# Editing a minibinder against FlgN

The target is flagellar protein FlgN from an unclassified Limnohabitans.

Target sequence: MSTQLPAHELTDTPSGRLSTSVPVDAARLSELLAQEFELLKIRNIAGFEALQEERITLLERLAWVAEWATAQSPVPQLWQDLQPGLQQCKQDHLRNIQLLQRQLQGVKGALQALQGESSATVDLYDRMGKVTPSPLAGPFLDA

Starting binder, 75 residues: SKDIFKIIKELVKEPLKTFEYIIELLEEEDDDDDDDDDDDEIEEMKKFFKRLYKRLKKLYRFLEKVEEELEEEED

Modelled complex:
């Protein structure tokens, strides 16, 4: 058993990070994408924004190790083991982006209504050609 | 190996495209000549996404440089 390798030198290198922090970072990225999905489902855009700086930091950390790992011959097995989880993160991101884009279209409509004084009004529905007589024509408040 | 690198590039590129779209959306609202109120909620959102876009763009350029170096080494 060799105890001559200084452990702190390995933790500040790409190879050291690969065995210590990189798996944690990848798991955190996956967790973060699940949190984004839940926040977007309840239309909490402020919560989504709060997560974006950490997402970018995780991507920066992964990219720094990726530079080293892809230059190795052979590529480290610990790096290759990340592939299924990162592929899932890619799919989760696509799901989240589709939902975000739908919600931002709603925000764009609200912002345009503020400029035209008709905030979130029936006029937006009429412009979109939606003919639904029930929501405003007969509210349960008539009782 | 290169597959993981490409996945990371996509994980950076997709948010980059999304933030560009968000910024464009917010800039369309900013073209109104009478929108000079003290309430700058739209302007703060635009600043936030521009800051993140700049970080992601820098990260994407880094990944492109790494890809070029790997191609030169393998030649």
């Amino acid at each position: 058993m060799s105890t001559q390798l200084p452990a702190h030198e390995l933790t500040d290198t790409p190879s050291g990070r690969l065995s210590t922090s990189v798996p944690v970072d990848a798991a955190r990225l996956s967790e973060l994408l699940a949190q984004e999905f839940e926040l977007l489902k309840i239309r909490n855009i402020a919560g989504f924004e709060a997560l974006q700086e950490e997402r970018i930091t995780l991507l920066e950390r992964l990219a720094w190790v990726a530079e080293w790992a892809t230059a190795q011959s052979p590529v480290p097995q610990l790096w290759q083991d990340l592939q299924p989880g990162l592929q899932q993160c890619k799919q989760d991101h696509l799901r989240n982006i589709q939902l975000l884009q739908r919600q931002l279209q709603g925000v764009k409509g609200a912002l345009q209504a503020l400029q035209g004084e008709s905030s979130a009004t029936v006029d937006l529905y009429d412009r979109m050609g939606k003919v639904t007589p029930s929501p405003l024509a007969g509210p349960f408040l008539d009782a | 190996s290169k597959d993981i690198f490409k996945i990371i590039k996509e994980l950076v590129k997709e948010p980059l495209k999304t933030f560009e779209y968000i910024i464009e959306l917010l800039e369309e609202e900013d073209d109104d000549d009478d929108d000079d109120d003290d309430d700058d909620e739209i302007e703060e959102m635009k600043k936030f996404f521009k800051r993140l876009y700049k970080r992601l763009k820098k990260l994407y350029r880094f990944l492109e440089k790494v890809e070029e170096e790997l191609e030169e080494e393998e030649d």

Every structure and outcome here is a computed prediction, not a laboratory measurement.

## 1. E28R and R55F

The binder's Glu28, in helix 1, forms a salt bridge with target Lys108. Its Arg55, in helix 2, contacts target Ile56, Thr57 and Glu60. Are E28R and R55F gain-of-affinity edits?

Result: No, predicted affinity falls sharply, and no reliable pose emerges. Both edits remove a salt bridge, which may explain the loss. The starting design remains the running best.

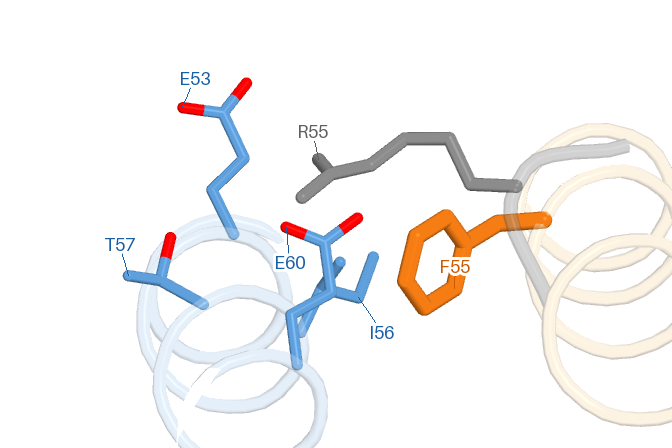
R55F beside target Ile56, Thr57 and Glu60, with the old side chain gray, the new one orange and target residues blue. Dashes in these pictures mark polar contacts in a single prediction; the description keeps to bonds found in a majority of the models.

## 2. I7V, E10M, F62L and L63Q

On binder helix 1, Ile7 touches target Leu86 and Gln87, and Glu10 pairs with target Lys90. On helix 2, Phe62 and Leu63 cover target Ala63. Do these edits weaken the interaction?

Result: Yes, the modelled interaction weakens greatly, and the binder's placement becomes uncertain. Losing hydrophobic bulk and a charge pair together is a plausible cause.

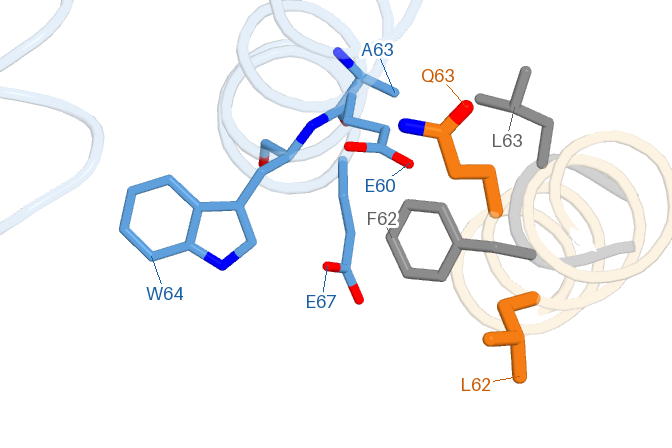
F62L and L63Q, overlaid on the earlier pose, near target Ala63 and Glu67.

## 3. E28T and L52M

Binder Glu28 pairs with target Lys108, while binder Leu52, in helix 2, rests against target Gln52, Glu53 and Ile56. How do these edits affect binding strength?

Result: Predicted binding strength increases, making this the running best. Binder Met52 keeps the same partners and Thr28 has no stable one, so that salt bridge appears dispensable. Binder Leu11 gains target Leu59 and His93, but the contacts do not clearly explain the improvement.

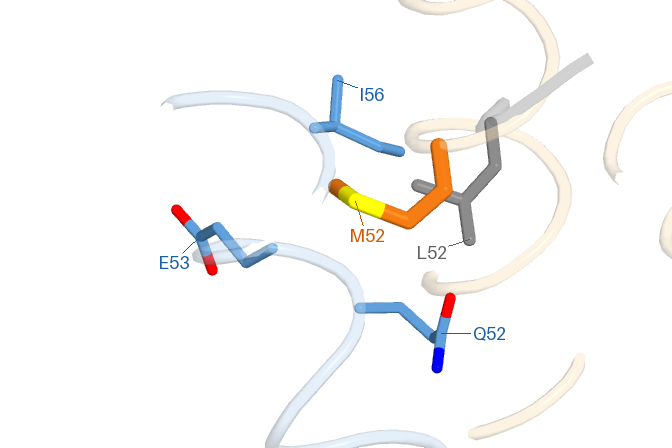
L52M beside target Gln52, Glu53 and Ile56.

## 4. I4V and L59K

Binder Ile4, early in helix 1, touches target Trp79, Gln80 and Gln83. Binder Leu59, in helix 2, meets the target's own Leu59 and Glu60. What do these edits do to affinity?

Result: They lower predicted affinity. Binder Val4 loses target Gln80, and binder Leu11, Val12 and Lys59 all lose target Leu59. A charged lysine probably suits this hydrophobic patch poorly.

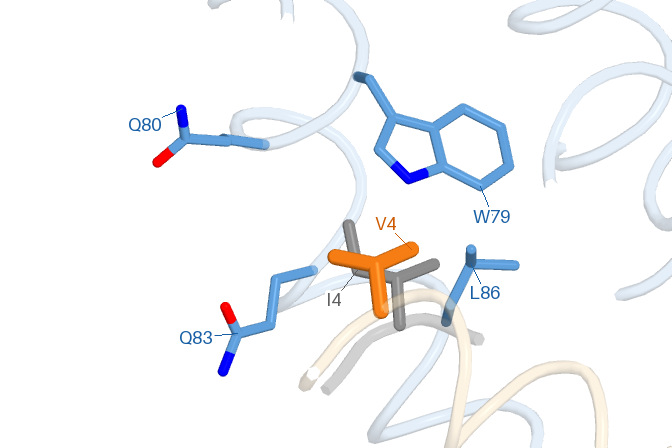
I4V beside target Trp79, Gln80 and Gln83.

## 5. D3S, T18I, M52Y and F62S

Binder Asp3 grazes target Gln83, Thr18 touches target Leu100, Met52 lies against target Ile56, and Phe62 covers target Ala63 and Glu67. Do these edits reduce affinity?

Result: Yes, computed affinity drops steeply. Binder Ser3 and Ile18 add contacts and Tyr52 keeps its partners, but Ser62 no longer holds the target. Losing the aromatic ring is a likely contributor, as in design 2.

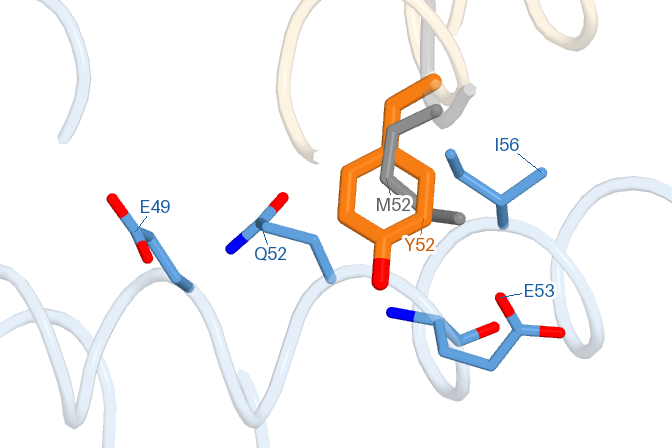
M52Y beside target Gln52, Glu53 and Ile56.

## 6. I22A and L70F

Binder Ile22, in helix 1, touches target Leu104, and binder Leu70, late in helix 2, touches target Thr70. Are these gain-of-affinity edits?

Result: No, predicted affinity is about the same, and the running best stands. Both replacements keep their partners, suggesting these sites accept nonpolar side chains of different sizes.

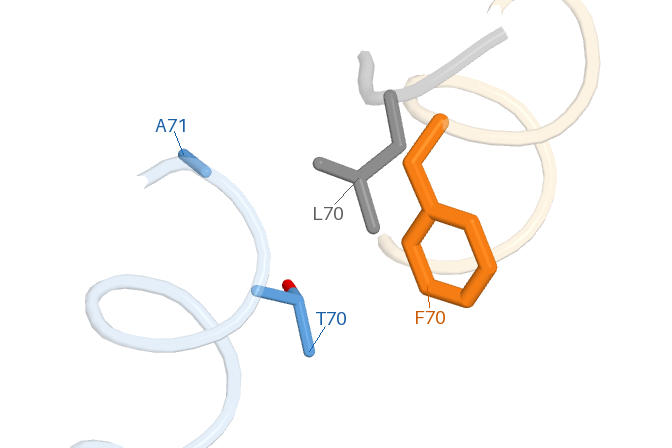
L70F beside target Thr70 and Ala71.

## 7. R55E and L70D

Binder Arg55 now forms salt bridges with target Glu53 and Glu60, while binder Leu70 rests on target Thr70. Do these edits weaken the interaction?

Result: Yes, the modelled interaction weakens. Both new side chains only brush the target. Binder Glu55 puts negative charge between target glutamates, probably causing repulsion, and Asp70 gives up nonpolar packing.

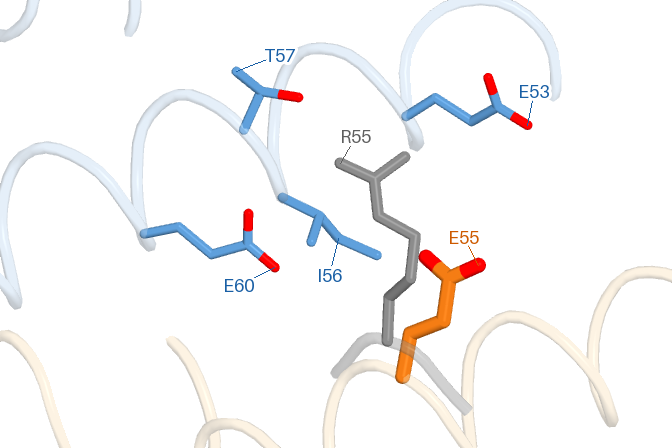
R55E among target Glu53, Ile56, Thr57 and Glu60.

## 8. L56I and E69N

On binder helix 2, Leu56 touches target Ile56, and Glu69 sits near the like-charged target Glu67. What is the impact of these edits on binding strength?

Result: Predicted strength is essentially unaffected, and neither edit is kept. The binder's isoleucine preserves the hydrophobic contact. Its Asn69 removes the like-charge pairing, which apparently costs little.

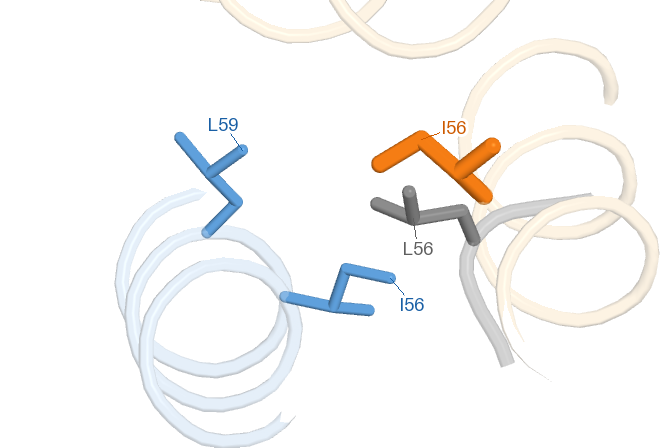
L56I beside target Ile56 and Leu59.

## 9. F5D and L70P

Binder Phe5, in helix 1, covers target Ala66 and Thr70, and binder Leu70 also touches that threonine. What happens to affinity with these edits?

Result: Predicted affinity is much lower. Binder Asp5 retains only target Thr70, and Pro70 loses contact. Aspartate probably replaces the nonpolar ring poorly, and proline may disturb helix 2.

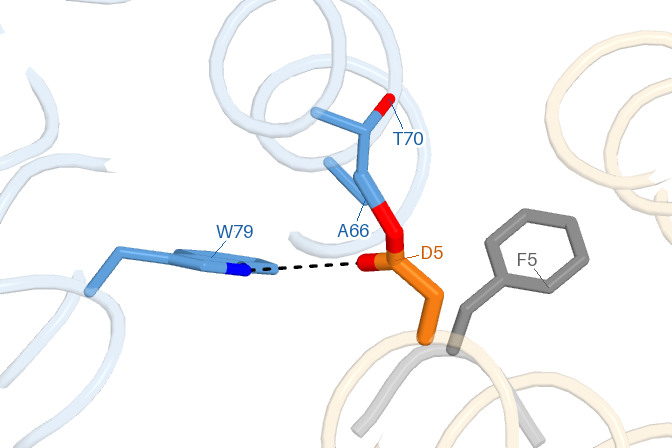
F5D near target Ala66, Thr70 and Trp79.

## 10. I4G and E14L

On binder helix 1, Ile4 contacts target Trp79, Gln80 and Gln83, and Glu14 touches target His93. Do these edits reduce affinity?

Result: No, they raise predicted affinity and become part of the running best. Binder Leu14 spans target His93, Leu94 and Ile97, a largely hydrophobic surface that should suit leucine. Binder Gly4 makes little contact, and the pose shifts, bringing binder Ile8 onto target Ala63 and Ala66. Either edit could be responsible.

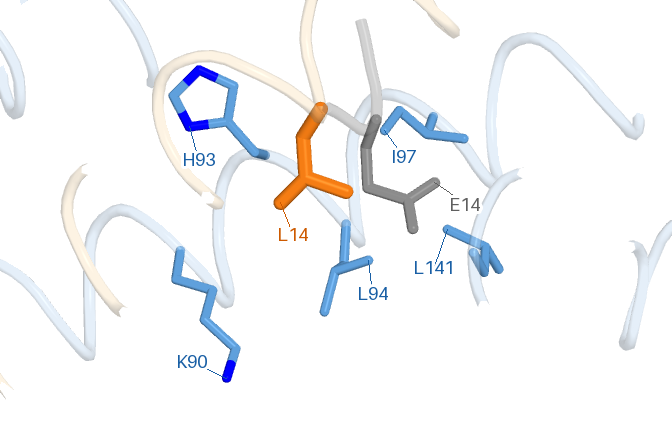
E14L beside target His93, Leu94 and Ile97.

## 11. R55H and V66Y

Binder Arg55 pairs with target Glu60, and binder Val66, also in helix 2, touches target Glu67. Are these gain-of-affinity edits?

Result: No, computed affinity barely changes, so both are left behind. Binder His55 hydrogen-bonds to target Glu60, and Tyr66 to the backbone of target Glu67. A hydrogen-bond donor may therefore suffice at position 55.

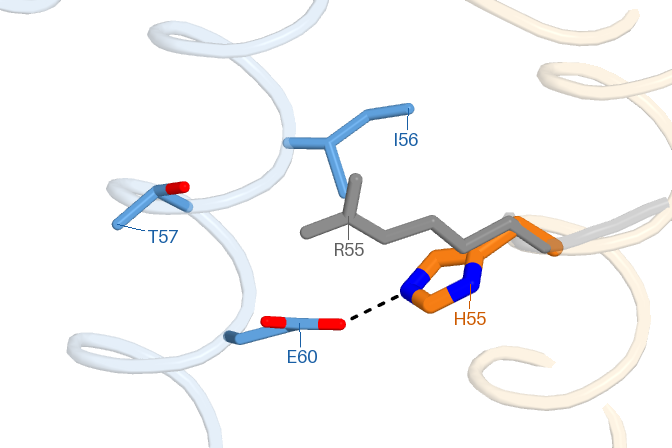
R55H beside target Ile56, Thr57 and Glu60.

## 12. P15S, T18S, D32M and E44R

On binder helix 1, Pro15 touches target Arg55 and His93, and Thr18 touches target Phe48 and Leu100. Binder Asp32 and Glu44 have no lasting partners. Do these edits weaken the interaction?

Result: No, the predicted interaction tightens, giving a new running best. Binder Ser15 hydrogen-bonds to target Arg55 and His93, while Ser18 makes only light contact. Binder Met32 reaches target Ala110, Leu111 and Leu114, and Arg44 forms a salt bridge with target Glu49. Recruiting unused positions with matching chemistry probably helps, though no edit is tested alone.

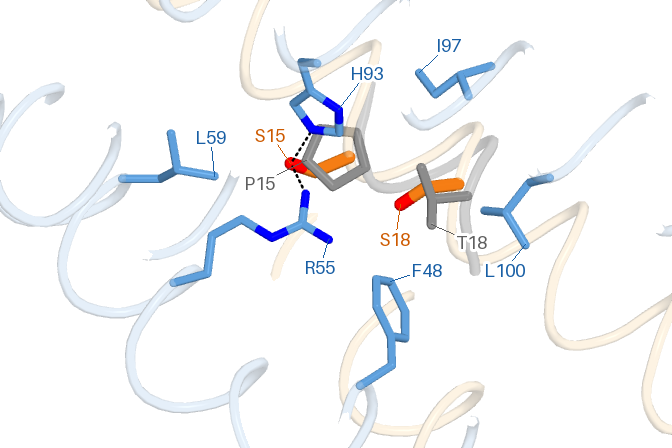
P15S and T18S near target Phe48, Arg55, His93 and Leu100.

## 13. Y21L, E24Y, L25K and E29Q

Along binder helix 1, Tyr21 hydrogen-bonds to target Gln101 and Leu25 touches target Leu104 and Val107. Binder Glu24 and Glu29 pair with target Lys108 and Arg43, respectively. How do these edits affect binding strength?

Result: Predicted strength holds roughly steady, and the running best stands. Both salt bridges disappear, but binder Leu21, Tyr24 and Lys25 all contact target Leu104. That packing may compensate.

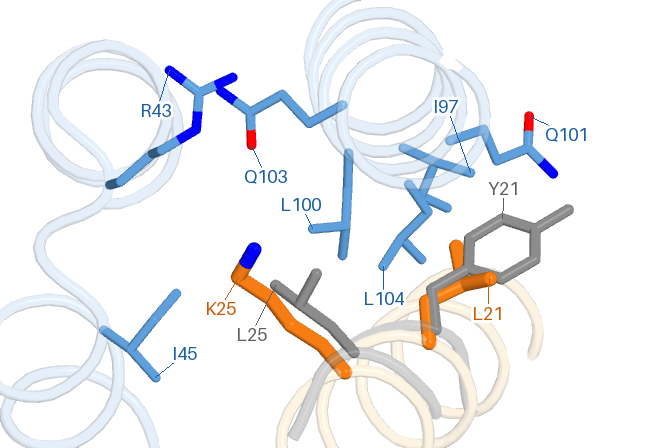
Y21L and L25K near target Ile45, Leu100, Gln101 and Leu104.

## 14. K2L, I8V, L14H and D31E

Binder Lys2 and Asp31 skim target Thr70 and Leu111, respectively. Binder Ile8 nestles among target Leu62, Trp79 and Leu86, and Leu14 covers target His93, Leu94 and Ile97. What do these edits do to affinity?

Result: They leave predicted affinity about level and are not kept. Binder Val8 loses target Leu86, and His14 trades target Leu94 for Lys90. Closer packing by binder Leu2 and Glu31 may offset this.

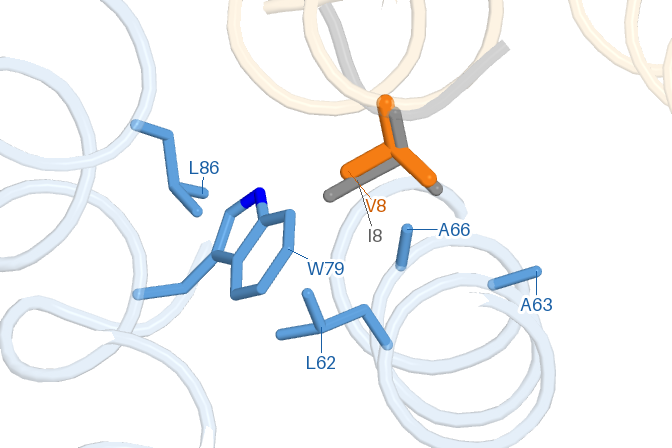
I8V among target Leu62, Ala63, Ala66, Trp79 and Leu86.

## 15. L11N, I22M, L25I and M45Q

Binder Leu11 lies against target Cys89, Lys90 and His93. Binder Ile22 and Met45 touch target Ile45, and Leu25 touches target Leu104 and Val107. Do these edits reduce affinity?

Result: No, modelled affinity stays similar, and the running best is unchanged. Binder Asn11 hydrogen-bonds to target His93 and nearby backbone, while Ser15 loses its bonds to that histidine, perhaps an even exchange. Binder Met22 and Ile25 still pack, but Gln45 hardly does.

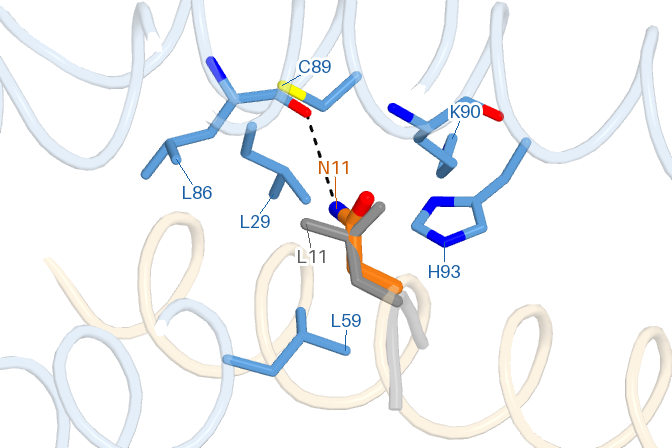
L11N beside target Leu86, Cys89, Lys90 and His93.

## 16. L11N, E24D, L25I and E29W

Binder Leu11 again starts against target His93, and Leu25 against target Leu104. Binder Glu24 and Glu29 pair with target Lys108 and Arg43. Are these gain-of-affinity edits?

Result: No, predicted affinity is much the same, so none is kept. Binder Asn11 repeats its hydrogen bonds and Ile25 retains target Leu104. Both salt bridges vanish, but binder Trp29 settles on target Ile45 and Val107, possibly making up the difference.

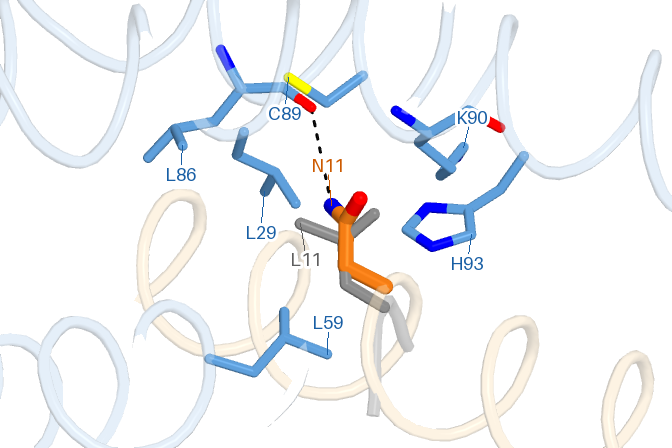
L11N near target Leu86, Cys89, Lys90 and His93.

## The overall best

Design 12 is the best, predicted to bind far better than the start. It carries I4G, E14L, P15S, T18S, E28T, D32M, E44R and L52M.

Final sequence: SKDGFKIIKELVKLSLKSFEYIIELLETEDDMDDDDDDDDEIERMKKFFKRMYKRLKKLYRFLEKVEEELEEEED

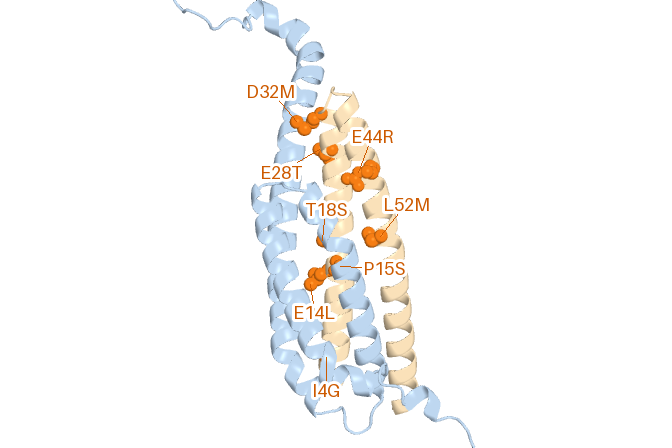
The final complex, with the target pale blue, the binder pale orange and changed side chains as orange spheres.

## What does FlgN want from a binder?

The predictions favor hydrophobic packing along both binder helices. On helix 1, Phe5 and Ile8 cover the region around target Ala66, Leu14 meets target Leu94 and Ile97, and Met32 reaches target Leu111 and Leu114. On helix 2, they favor nonpolar residues at 52, 56, 59 and 70, and keeping Phe62.

Polar groups fit where they find partners: binder Ser15 or Asn11 at target His93, Arg44 at target Glu49, and arginine or histidine at binder position 55 facing target Glu60. Salt bridges from binder positions 24, 28 and 29 appear optional.

The predictions argue against glutamate or phenylalanine at binder position 55, charge at 5, 59 or 70, proline at 70, and shrinking Phe62. Each was tried alongside other edits, so these cautions remain inferences.